Client: What is the starting design, and how does it sit on its target?

The target is a DUF3168 domain-containing protein from Parapedobacter: MRTTLDITEILYGLVNVPEVTAIISGSTYRDERPENSAVQDVVCTSTTVDNEPFQEGVGYVNIHDPGTMPNHVWFKTVTGIIVPILKSHYVRNDYSLLVTNAAGPIKQEKQQGYFMSIRVRLKLYYNN

The binder is a nanobody: EVQLVESGGGLVQAGGSLRLSCVASGINPNLDAAAWYRQPPGNERDWVATITEDQTFYADSVKGRFTVSRDNAKNTLYLQMNSLEPEDTATYYCWDILRDIWGQGTLVTVSS

Predicted starting complex, target first:
Amino acid sequence: MRTTLDITEILYGLVNVPEVTAIISGSTYRDERPENSAVQDVVCTSTTVDNEPFQEGVGYVNIHDPGTMPNHVWFKTVTGIIVPILKSHYVRNDYSLLVTNAAGPIKQEKQQGYFMSIRVRLKLYYNN
Amino acid sequence: EVQLVESGGGLVQAGGSLRLSCVASGINPNLDAAAWYRQPPGNERDWVATITEDQTFYADSVKGRFTVSRDNAKNTLYLQMNSLEPEDTATYYCWDILRDIWGQGTLVTVSS
């Protein structure tokens, strides 16, 4: 059985790669990063909303920078690495993935920093 | 429109060195964020090195042997490859990250 947890695992596996982890000062995470993190992190999440029978879901790859100003070049560089990775996997044997939106940088309200959010739609296929 | 052209590939013996170049041409051809990738025969492209405004990053397999650099006046990206091994045999591509543009590649063959 496939769930929204599989979406998070797929996204994490796609972005937890050397070319991404090398350029961020923090880490890649499933679901959430440490509270008030003062480093650059990438967070993979999914929604629990989608109902069967389609086995469809929405995921997010959120890119965080703790700076006091939006670092546009860094955000463009990191998204420029991540988006093609995601797009190269849009059709696989066990899932399809479509990048639907990339928004930001958005100022965080309660902590210092900015983030970008890459929204993806996945269809999960059952291999039986 | 910006174009990237790699050069400097060739045949070299193990332990040797090569310097690859990637020249960007066209309108405003600055290379503020760029990378080198390589594709070994019959395999997928692998990341080699990335250069940003102020930092460089390397894959573990090339750290200490390869150096990426940039000459902004010439809009040229370089990859200095030292202590080459047969496993470094691949077509090497430069990538303009911000424009999502790839060069055509230059072949490096490292013989034992």
């Amino acid at each position: 059985m496939r769930t929204t947890l599989d979406i998070t695992e797929i996204l994490y596996g796609l972005v937890n790669v050397p070319e991404v982890t090398a350029i961020i000062s923090g880490s890649t995470y499933r679901d959430e990063r440490p509270e008030n993190s003062a480093v650059q992190d990438v967070v993979c999440t999914s929604t629990t909303v989608d109902n069967e029978p389609f086995q469809e879901g929405v995921g997010y790859v959120n890119i965080h920078d703790p700076g006091t100003m939006p670092n546009h070049v860094w955000f463009k560089t990191v998204t420029g690495i991540i988006v093609p990775i995601l797009k190269s996997h849009y059709v696989r044997n066990d899932y399809s993935l479509l990048v639907t939106n990339a928004a930001g940088p958005i100022k965080q309200e309660k902590q210092q920093g900015y983030f970008m959010s890459i929204r993806v739609r996945l269809k999960l296929y059952y291999n039986n | 429109e910006v174009q990237l052209v790699e050069s400097g590939g060739g045949l070299v013996q193990a332990g040797g060195s090569l310097r690859l170049s990637c020249v960007a041409s066209g309108i405003n051809p600055n290379l503020d964020a760029a990378a080198w990738y390589r594709q070994p025969p019959g395999n997928e492209r692998d990341w080699v090195a990335t250069i940003t405004e102020d930092q460089t990053f390397y894959a573990d397999s090339v750290k200490g042997r390869f150096t990426v650099s940039r000459d902004n006046a010439k809009n040229t990206l370089y990859l200095q490859m030292n202590s080459l091994e047969p496993e470094d045999t691949a077509t090497y591509y430069c990538w303009d990250i911000l424009r999502d543009i790839w060069g055509q590649g230059t072949l490096v063959t490292v013989s034992s």

Consultant: Binding effects here are computational predictions, as are the structures; nothing is measured. Numbering runs sequentially along each chain, without an antibody scheme. The nanobody covers a helical, largely nonpolar patch. Its framework Trp47 lies against target Pro18, Glu19 and Ala22, its CDR2 Phe57 against Ala22 and Ile23, and its CDR1 Ala33 against Thr77. In CDR3, Trp95 meets target Gly80, Ile81 and Pro84, Ile97 meets Thr77, Gly80 and Ile81, and Leu98 meets Lys76.

Client: With that as the baseline, what does changing the binder's tryptophan 95 to leucine do?

Consultant: Predicted affinity decreases sharply. The indole spans target Gly80, Ile81 and Pro84, whereas the leucine design has no reliable placement. Leucine is hydrophobic too, but probably too small to cover that surface.

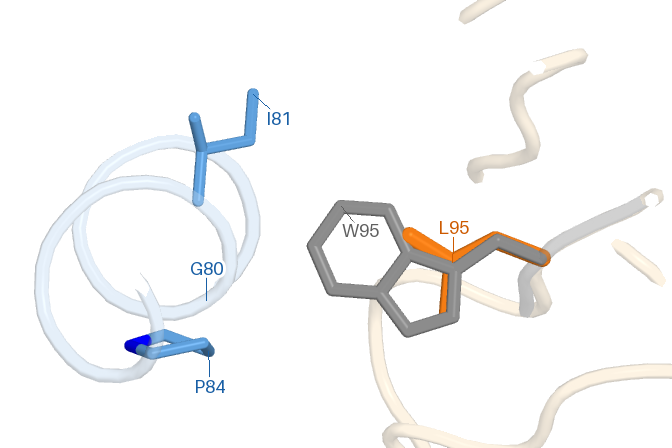
Tryptophan 95 to leucine, overlaid on the baseline pose by target Gly80, Ile81 and Pro84, with the old side chain gray, the new orange and the target's residues blue. The close-ups each come from a single predicted structure, whose polar contacts are dashed; the discussion ignores those that don't recur across predictions.

Client: And tryptophan 95 to glutamate?

Consultant: This is predicted to be strongly deleterious, and the docking is again uncertain. Glutamate gives up the ring and brings a charge to target residues that cannot compensate it.

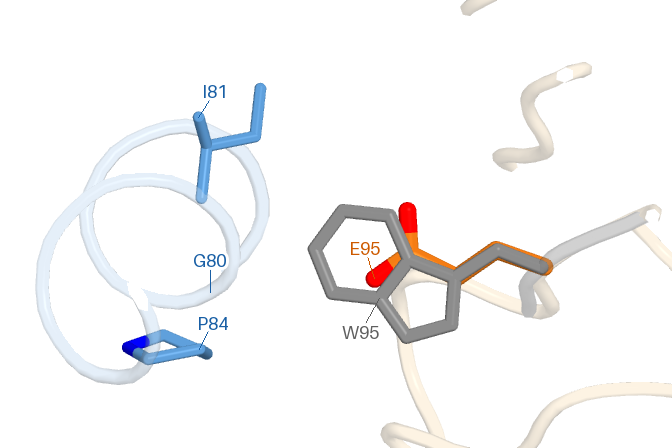
Tryptophan 95 to glutamate, overlaid on the baseline pose by target Gly80, Ile81 and Pro84.

Client: What about phenylalanine 57 to tryptophan, with arginine 99 to lysine in CDR3?

Consultant: Predicted binding is improved, and both substitutions enter the baseline. Trp57 keeps the contacts with target Ala22 and Ile23, and binder Thr52 now reaches target Thr77. Neither residue at 99 makes lasting contact. The larger ring is a plausible cause, but this design cannot separate the substitutions.

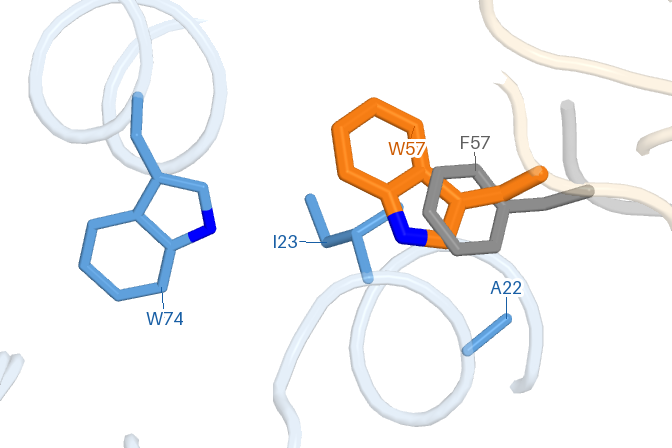
Phenylalanine 57 to tryptophan, by target Ala22, Ile23 and Trp74.

Client: Alanine 33 to leucine, together with threonine 52 to aspartate in CDR2?

Consultant: The pair greatly decreases predicted affinity. Leu33 presses on target Thr77, which alanine only grazes, and Asp52 hydrogen-bonds to it in place of threonine's packing. However, binder Trp95 loses target Ile81. Crowding or a partly buried charge could outweigh the new contacts.

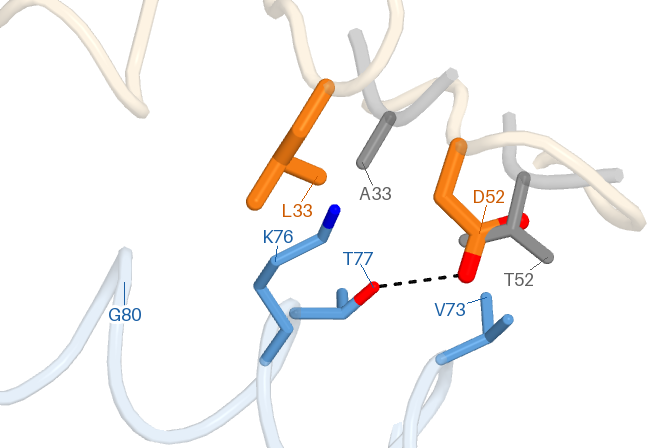
Threonine 52 to aspartate and alanine 33 to leucine, by target Val73, Lys76, Thr77 and Gly80.

Client: How about threonine 50 to serine and tryptophan 57 to aspartate, both in CDR2?

Consultant: Predicted binding is severely reduced, with no dependable pose. Binder Thr50 has no persistent contact to lose, while Trp57 covers target Ala22 and Ile23. Trading that ring for a small charged group is the likelier cause, though serine may contribute.

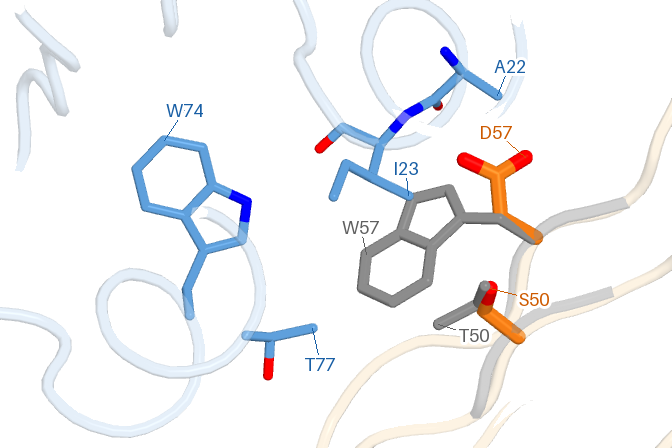
Tryptophan 57 to aspartate and threonine 50 to serine, overlaid on the baseline pose by target Ala22, Ile23, Trp74 and Thr77.

Client: Isoleucine 97 to threonine?

Consultant: A large decrease in affinity is predicted. Isoleucine rests against target Gly80 and Ile81; with threonine, the binding position is unresolved. Threonine keeps the branching but is shorter and polar, presumably a poor match for this greasy spot.

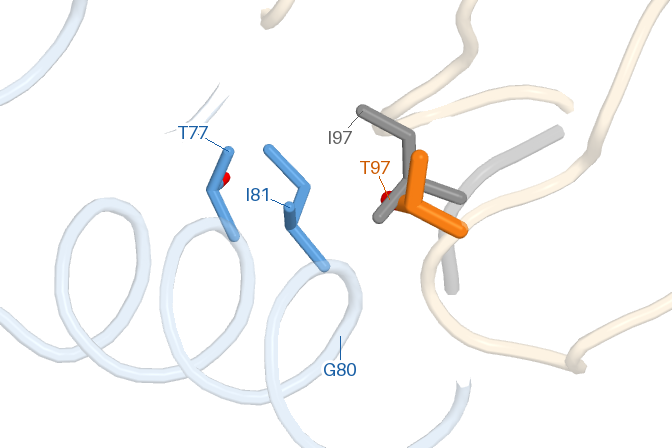
Isoleucine 97 to threonine, by target Thr77, Gly80 and Ile81.

Client: And threonine 52 to valine?

Consultant: This is predicted to be beneficial, so Val52 joins the baseline. It touches target Thr77 as threonine does, and neighboring binder Glu53 gains contact with target Val73. Replacing a hydroxyl with a methyl preserves the shape and probably makes burial less costly.

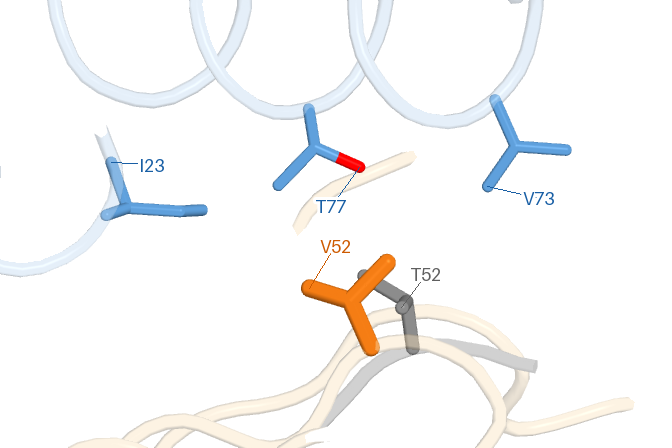
Threonine 52 to valine, by target Ile23, Val73 and Thr77.

Client: What happens with alanine 33 to threonine?

Consultant: Predicted affinity decreases. Both residues touch target Thr77, but binder Ile97 loses its contact there, and a new hydrogen bond from framework Tyr37 to target Glu19 does not compensate. Extra bulk at 33 may shift the fit.

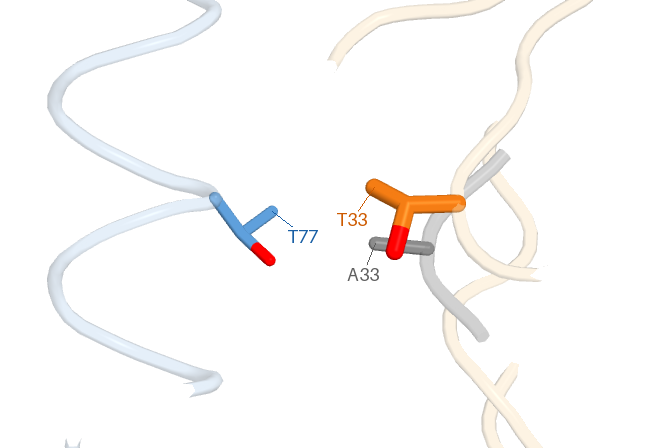
Alanine 33 to threonine, by target Thr77.

Client: Leucine 98 to aspartate?

Consultant: It is predicted to be highly deleterious. Leucine lies against target Lys76, so one might expect aspartate to form a salt bridge, yet no convincing complex emerges. The useful contact is probably with lysine's hydrocarbon stem.

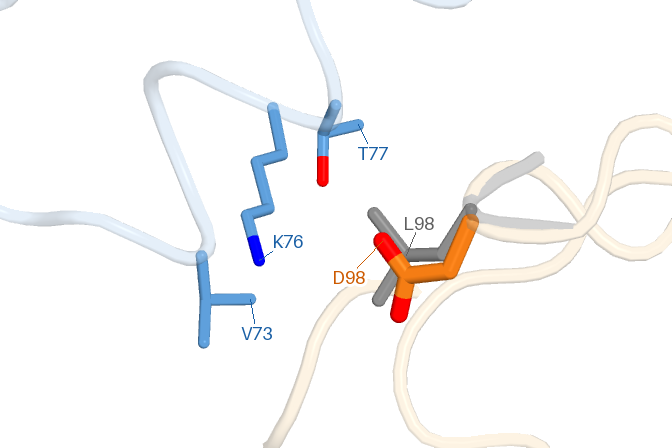
Leucine 98 to aspartate, overlaid on the baseline pose by target Val73, Lys76 and Thr77.

Client: And leucine 98 to phenylalanine?

Consultant: Predicted affinity increases, and Phe98 is carried into the baseline. The ring retains target Lys76 and extends to Thr77, although binder Ala33 eases away from that threonine. A broader nonpolar face seems to cover this stretch of helix better.

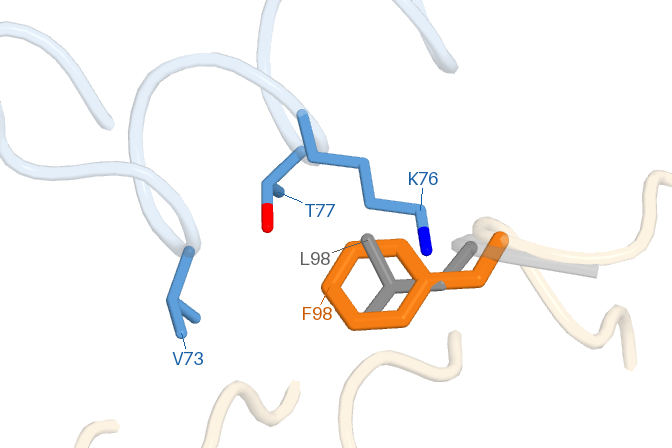
Leucine 98 to phenylalanine, by target Val73, Lys76 and Thr77.

Client: Valine 52 to isoleucine, plus phenylalanine 98 to tyrosine?

Consultant: Together they reduce predicted binding substantially. Ile52 still touches target Thr77, but Tyr98 keeps only Lys76, and binder Ile97 also loses Thr77. Binder Tyr37 gains its hydrogen bond to target Glu19. Either the added carbon or the added hydroxyl could disturb the packing.

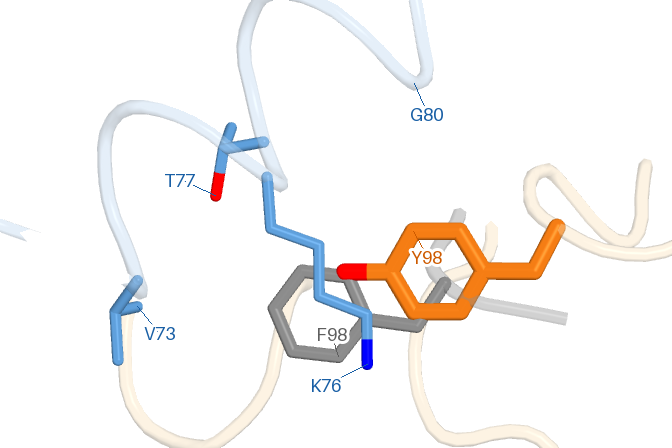
Phenylalanine 98 to tyrosine, by target Val73, Lys76, Thr77 and Gly80.

Client: What does tryptophan 95 to leucine do on the current baseline?

Consultant: Again, predicted affinity decreases steeply. Trp95 now leans only on target Ile81, yet leucine still leaves the pose in doubt. The large ring apparently matters more than its contacts suggest.

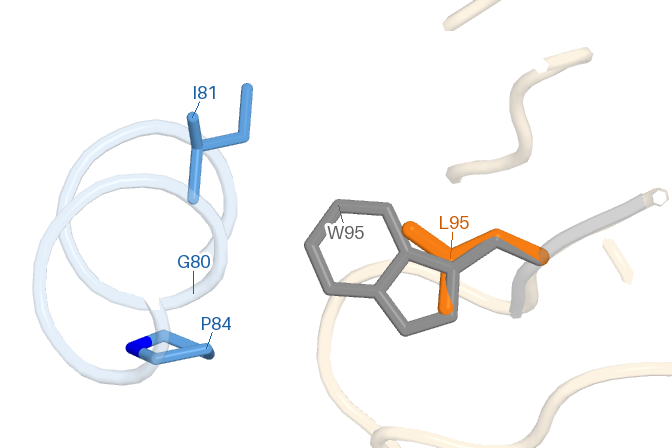
Tryptophan 95 to leucine, overlaid on the baseline pose by target Gly80, Ile81 and Pro84.

Client: Aspartate 100 to isoleucine, in CDR3?

Consultant: Predicted binding is reduced. Isoleucine settles against target Pro84, which aspartate only brushes, but binder Trp95 loses target Ile81. The gain at the edge seems to cost a more valuable contact.

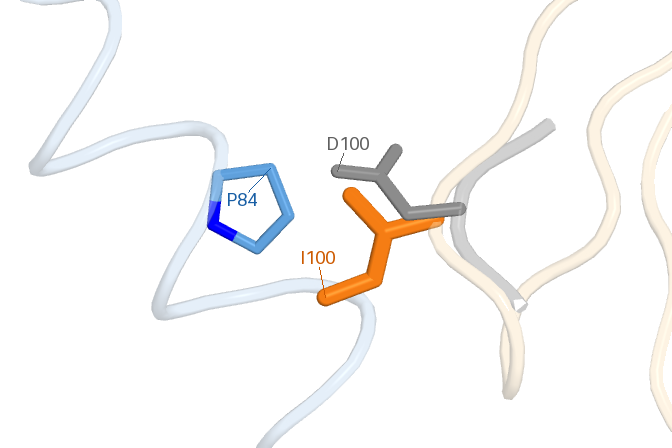
Aspartate 100 to isoleucine, by target Pro84.

Client: Alanine 33 to leucine, this time alone?

Consultant: The substitution is predicted to be strongly deleterious. Alanine just skims target Thr77, and with leucine the nanobody cannot be placed reliably. As with threonine, there appears to be little room for growth, so light contact need not mean empty space.

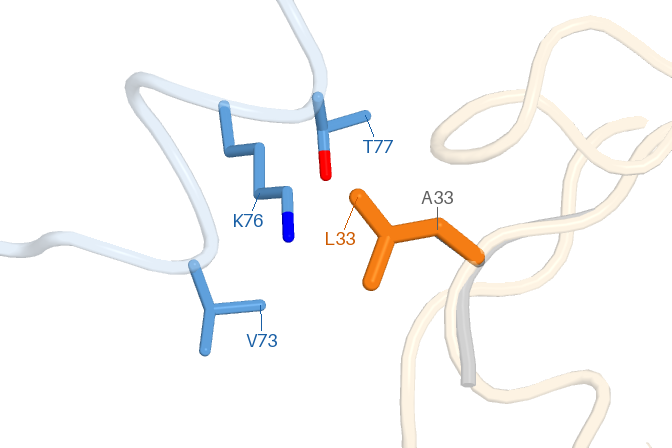
Alanine 33 to leucine, overlaid on the baseline pose by target Val73, Lys76 and Thr77.

Client: Tryptophan 57 to glutamine?

Consultant: Predicted binding is greatly reduced, and the pose becomes uncertain. In this baseline, Trp57 covers target Ala22 and Ile23 and hydrogen-bonds to the Ala22 backbone. Glutamine can donate a hydrogen bond too, so the missing aromatic surface is probably what counts.

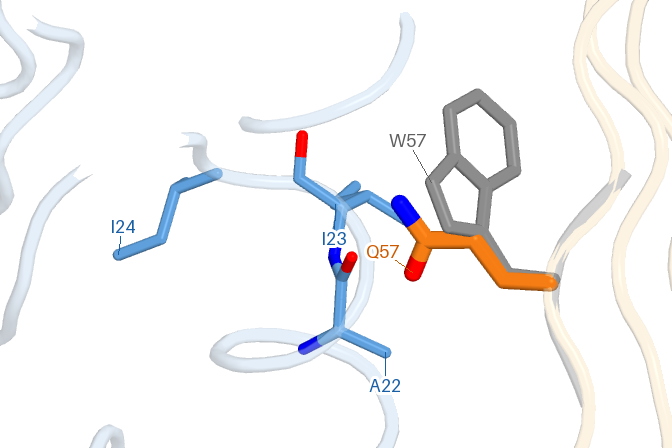
Tryptophan 57 to glutamine, overlaid on the baseline pose by target Ala22, Ile23 and Ile24.

Client: Isoleucine 97 to leucine?

Consultant: Predicted affinity decreases. Leucine keeps target Thr77, Gly80 and Ile81, and binder Tyr37 bonds to target Glu19, but binder Phe98 loses Thr77. The isomers differ in branching, which suggests that shape matters alongside hydrophobicity.

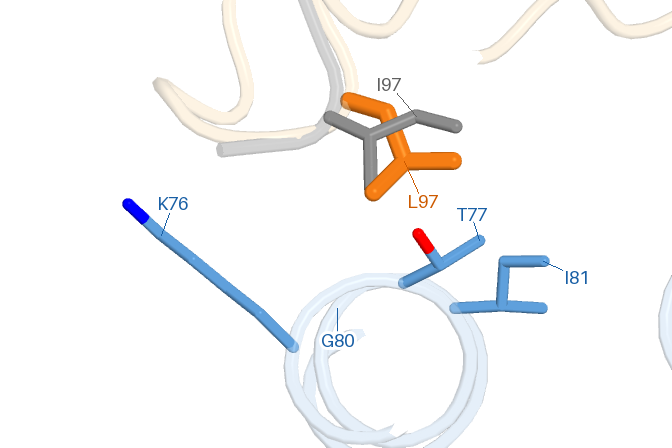
Isoleucine 97 to leucine, by target Lys76, Thr77, Gly80 and Ile81.

Client: Glutamate 53 to leucine, in CDR2?

Consultant: This is predicted to be about neutral, so the baseline keeps glutamate. Both side chains touch target Val73, suggesting that a short run of carbons suffices and the charge matters little.

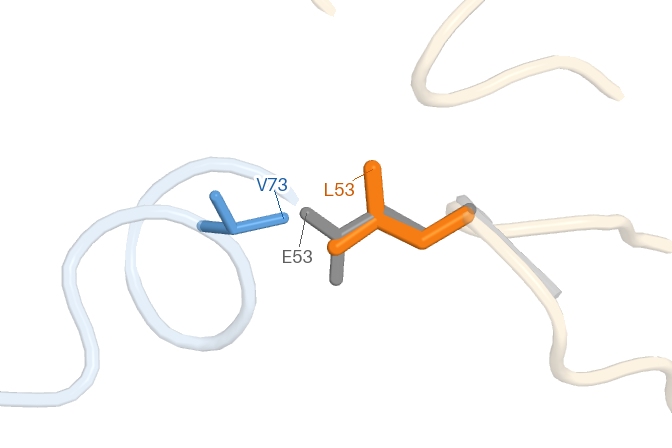
Glutamate 53 to leucine, by target Val73.

Client: And glutamate 53 to phenylalanine?

Consultant: Here predicted binding is reduced. The ring still meets target Val73, but binder Ile97 loses target Thr77 while binder Tyr37 bonds to target Glu19. Since leucine is tolerated, the ring's bulk is a likelier problem than the lost charge.

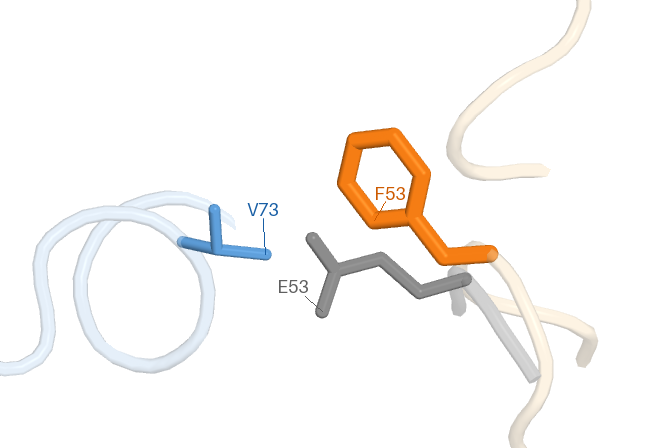
Glutamate 53 to phenylalanine, by target Val73.

Client: Isoleucine 97 to tyrosine?

Consultant: Predicted affinity decreases drastically, with no trustworthy pose. Isoleucine nestles among target Thr77, Gly80 and Ile81, where a long ring with a polar tip probably cannot fit.

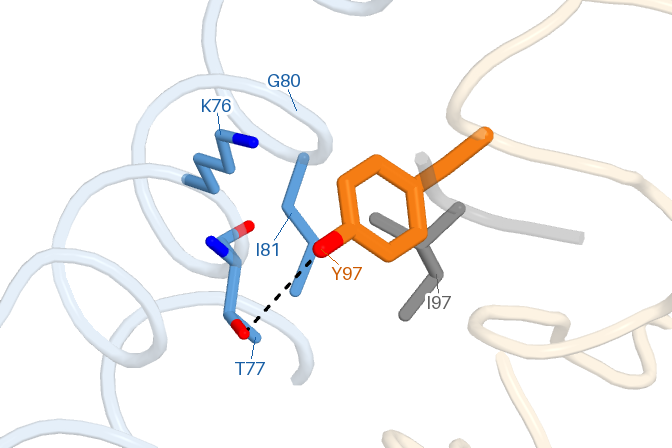
Isoleucine 97 to tyrosine, overlaid on the baseline pose by target Lys76, Thr77, Gly80 and Ile81.

Client: Which design is best overall?

Consultant: The baseline carrying Val52, Trp57, Phe98 and Lys99. Its predicted binding is greatly improved over the start, and its interface is modelled with confidence.

Its sequence is: EVQLVESGGGLVQAGGSLRLSCVASGINPNLDAAAWYRQPPGNERDWVATIVEDQTWYADSVKGRFTVSRDNAKNTLYLQMNSLEPEDTATYYCWDIFKDIWGQGTLVTVSS

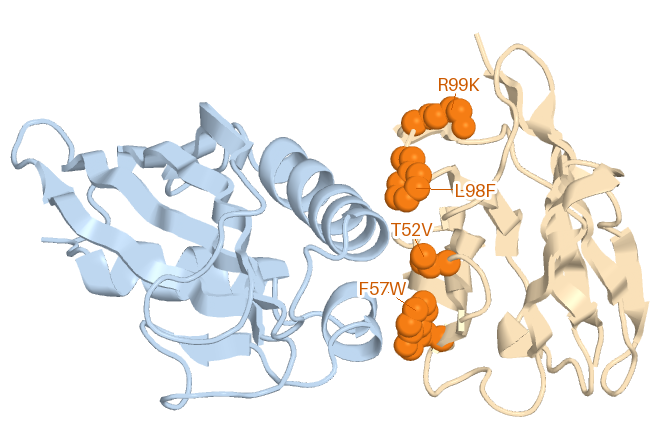
The final complex, with the target pale blue, the binder pale orange and the side chains that differ from the start as orange spheres.

Client: So what does this target want from a binder?

Consultant: The predictions favor closely fitted nonpolar side chains across its helices. Binder Trp57 covers target Ala22 and Ile23 and bonds to the Ala22 backbone, while Trp95 rests on Ile81. Binder Ile97 fits Thr77, Gly80 and Ile81, Phe98 spans Lys76 and Thr77, and compact Val52 also meets Thr77. Binder Trp47 covers Pro18, Glu19 and Ala22, though its importance is untested. Position 53, against target Val73, accepts glutamate or leucine, but does worse with phenylalanine.

The predictions disfavor enlarging binder Ala33, reshaping Ile97, shrinking Trp95, and putting acidic or small polar residues at the main hydrophobic contacts. New contacts are no guarantee: the hydrogen bond from binder Tyr37 to target Glu19 appears only in designs with reduced predicted binding, each of which loses some packing around target Thr77.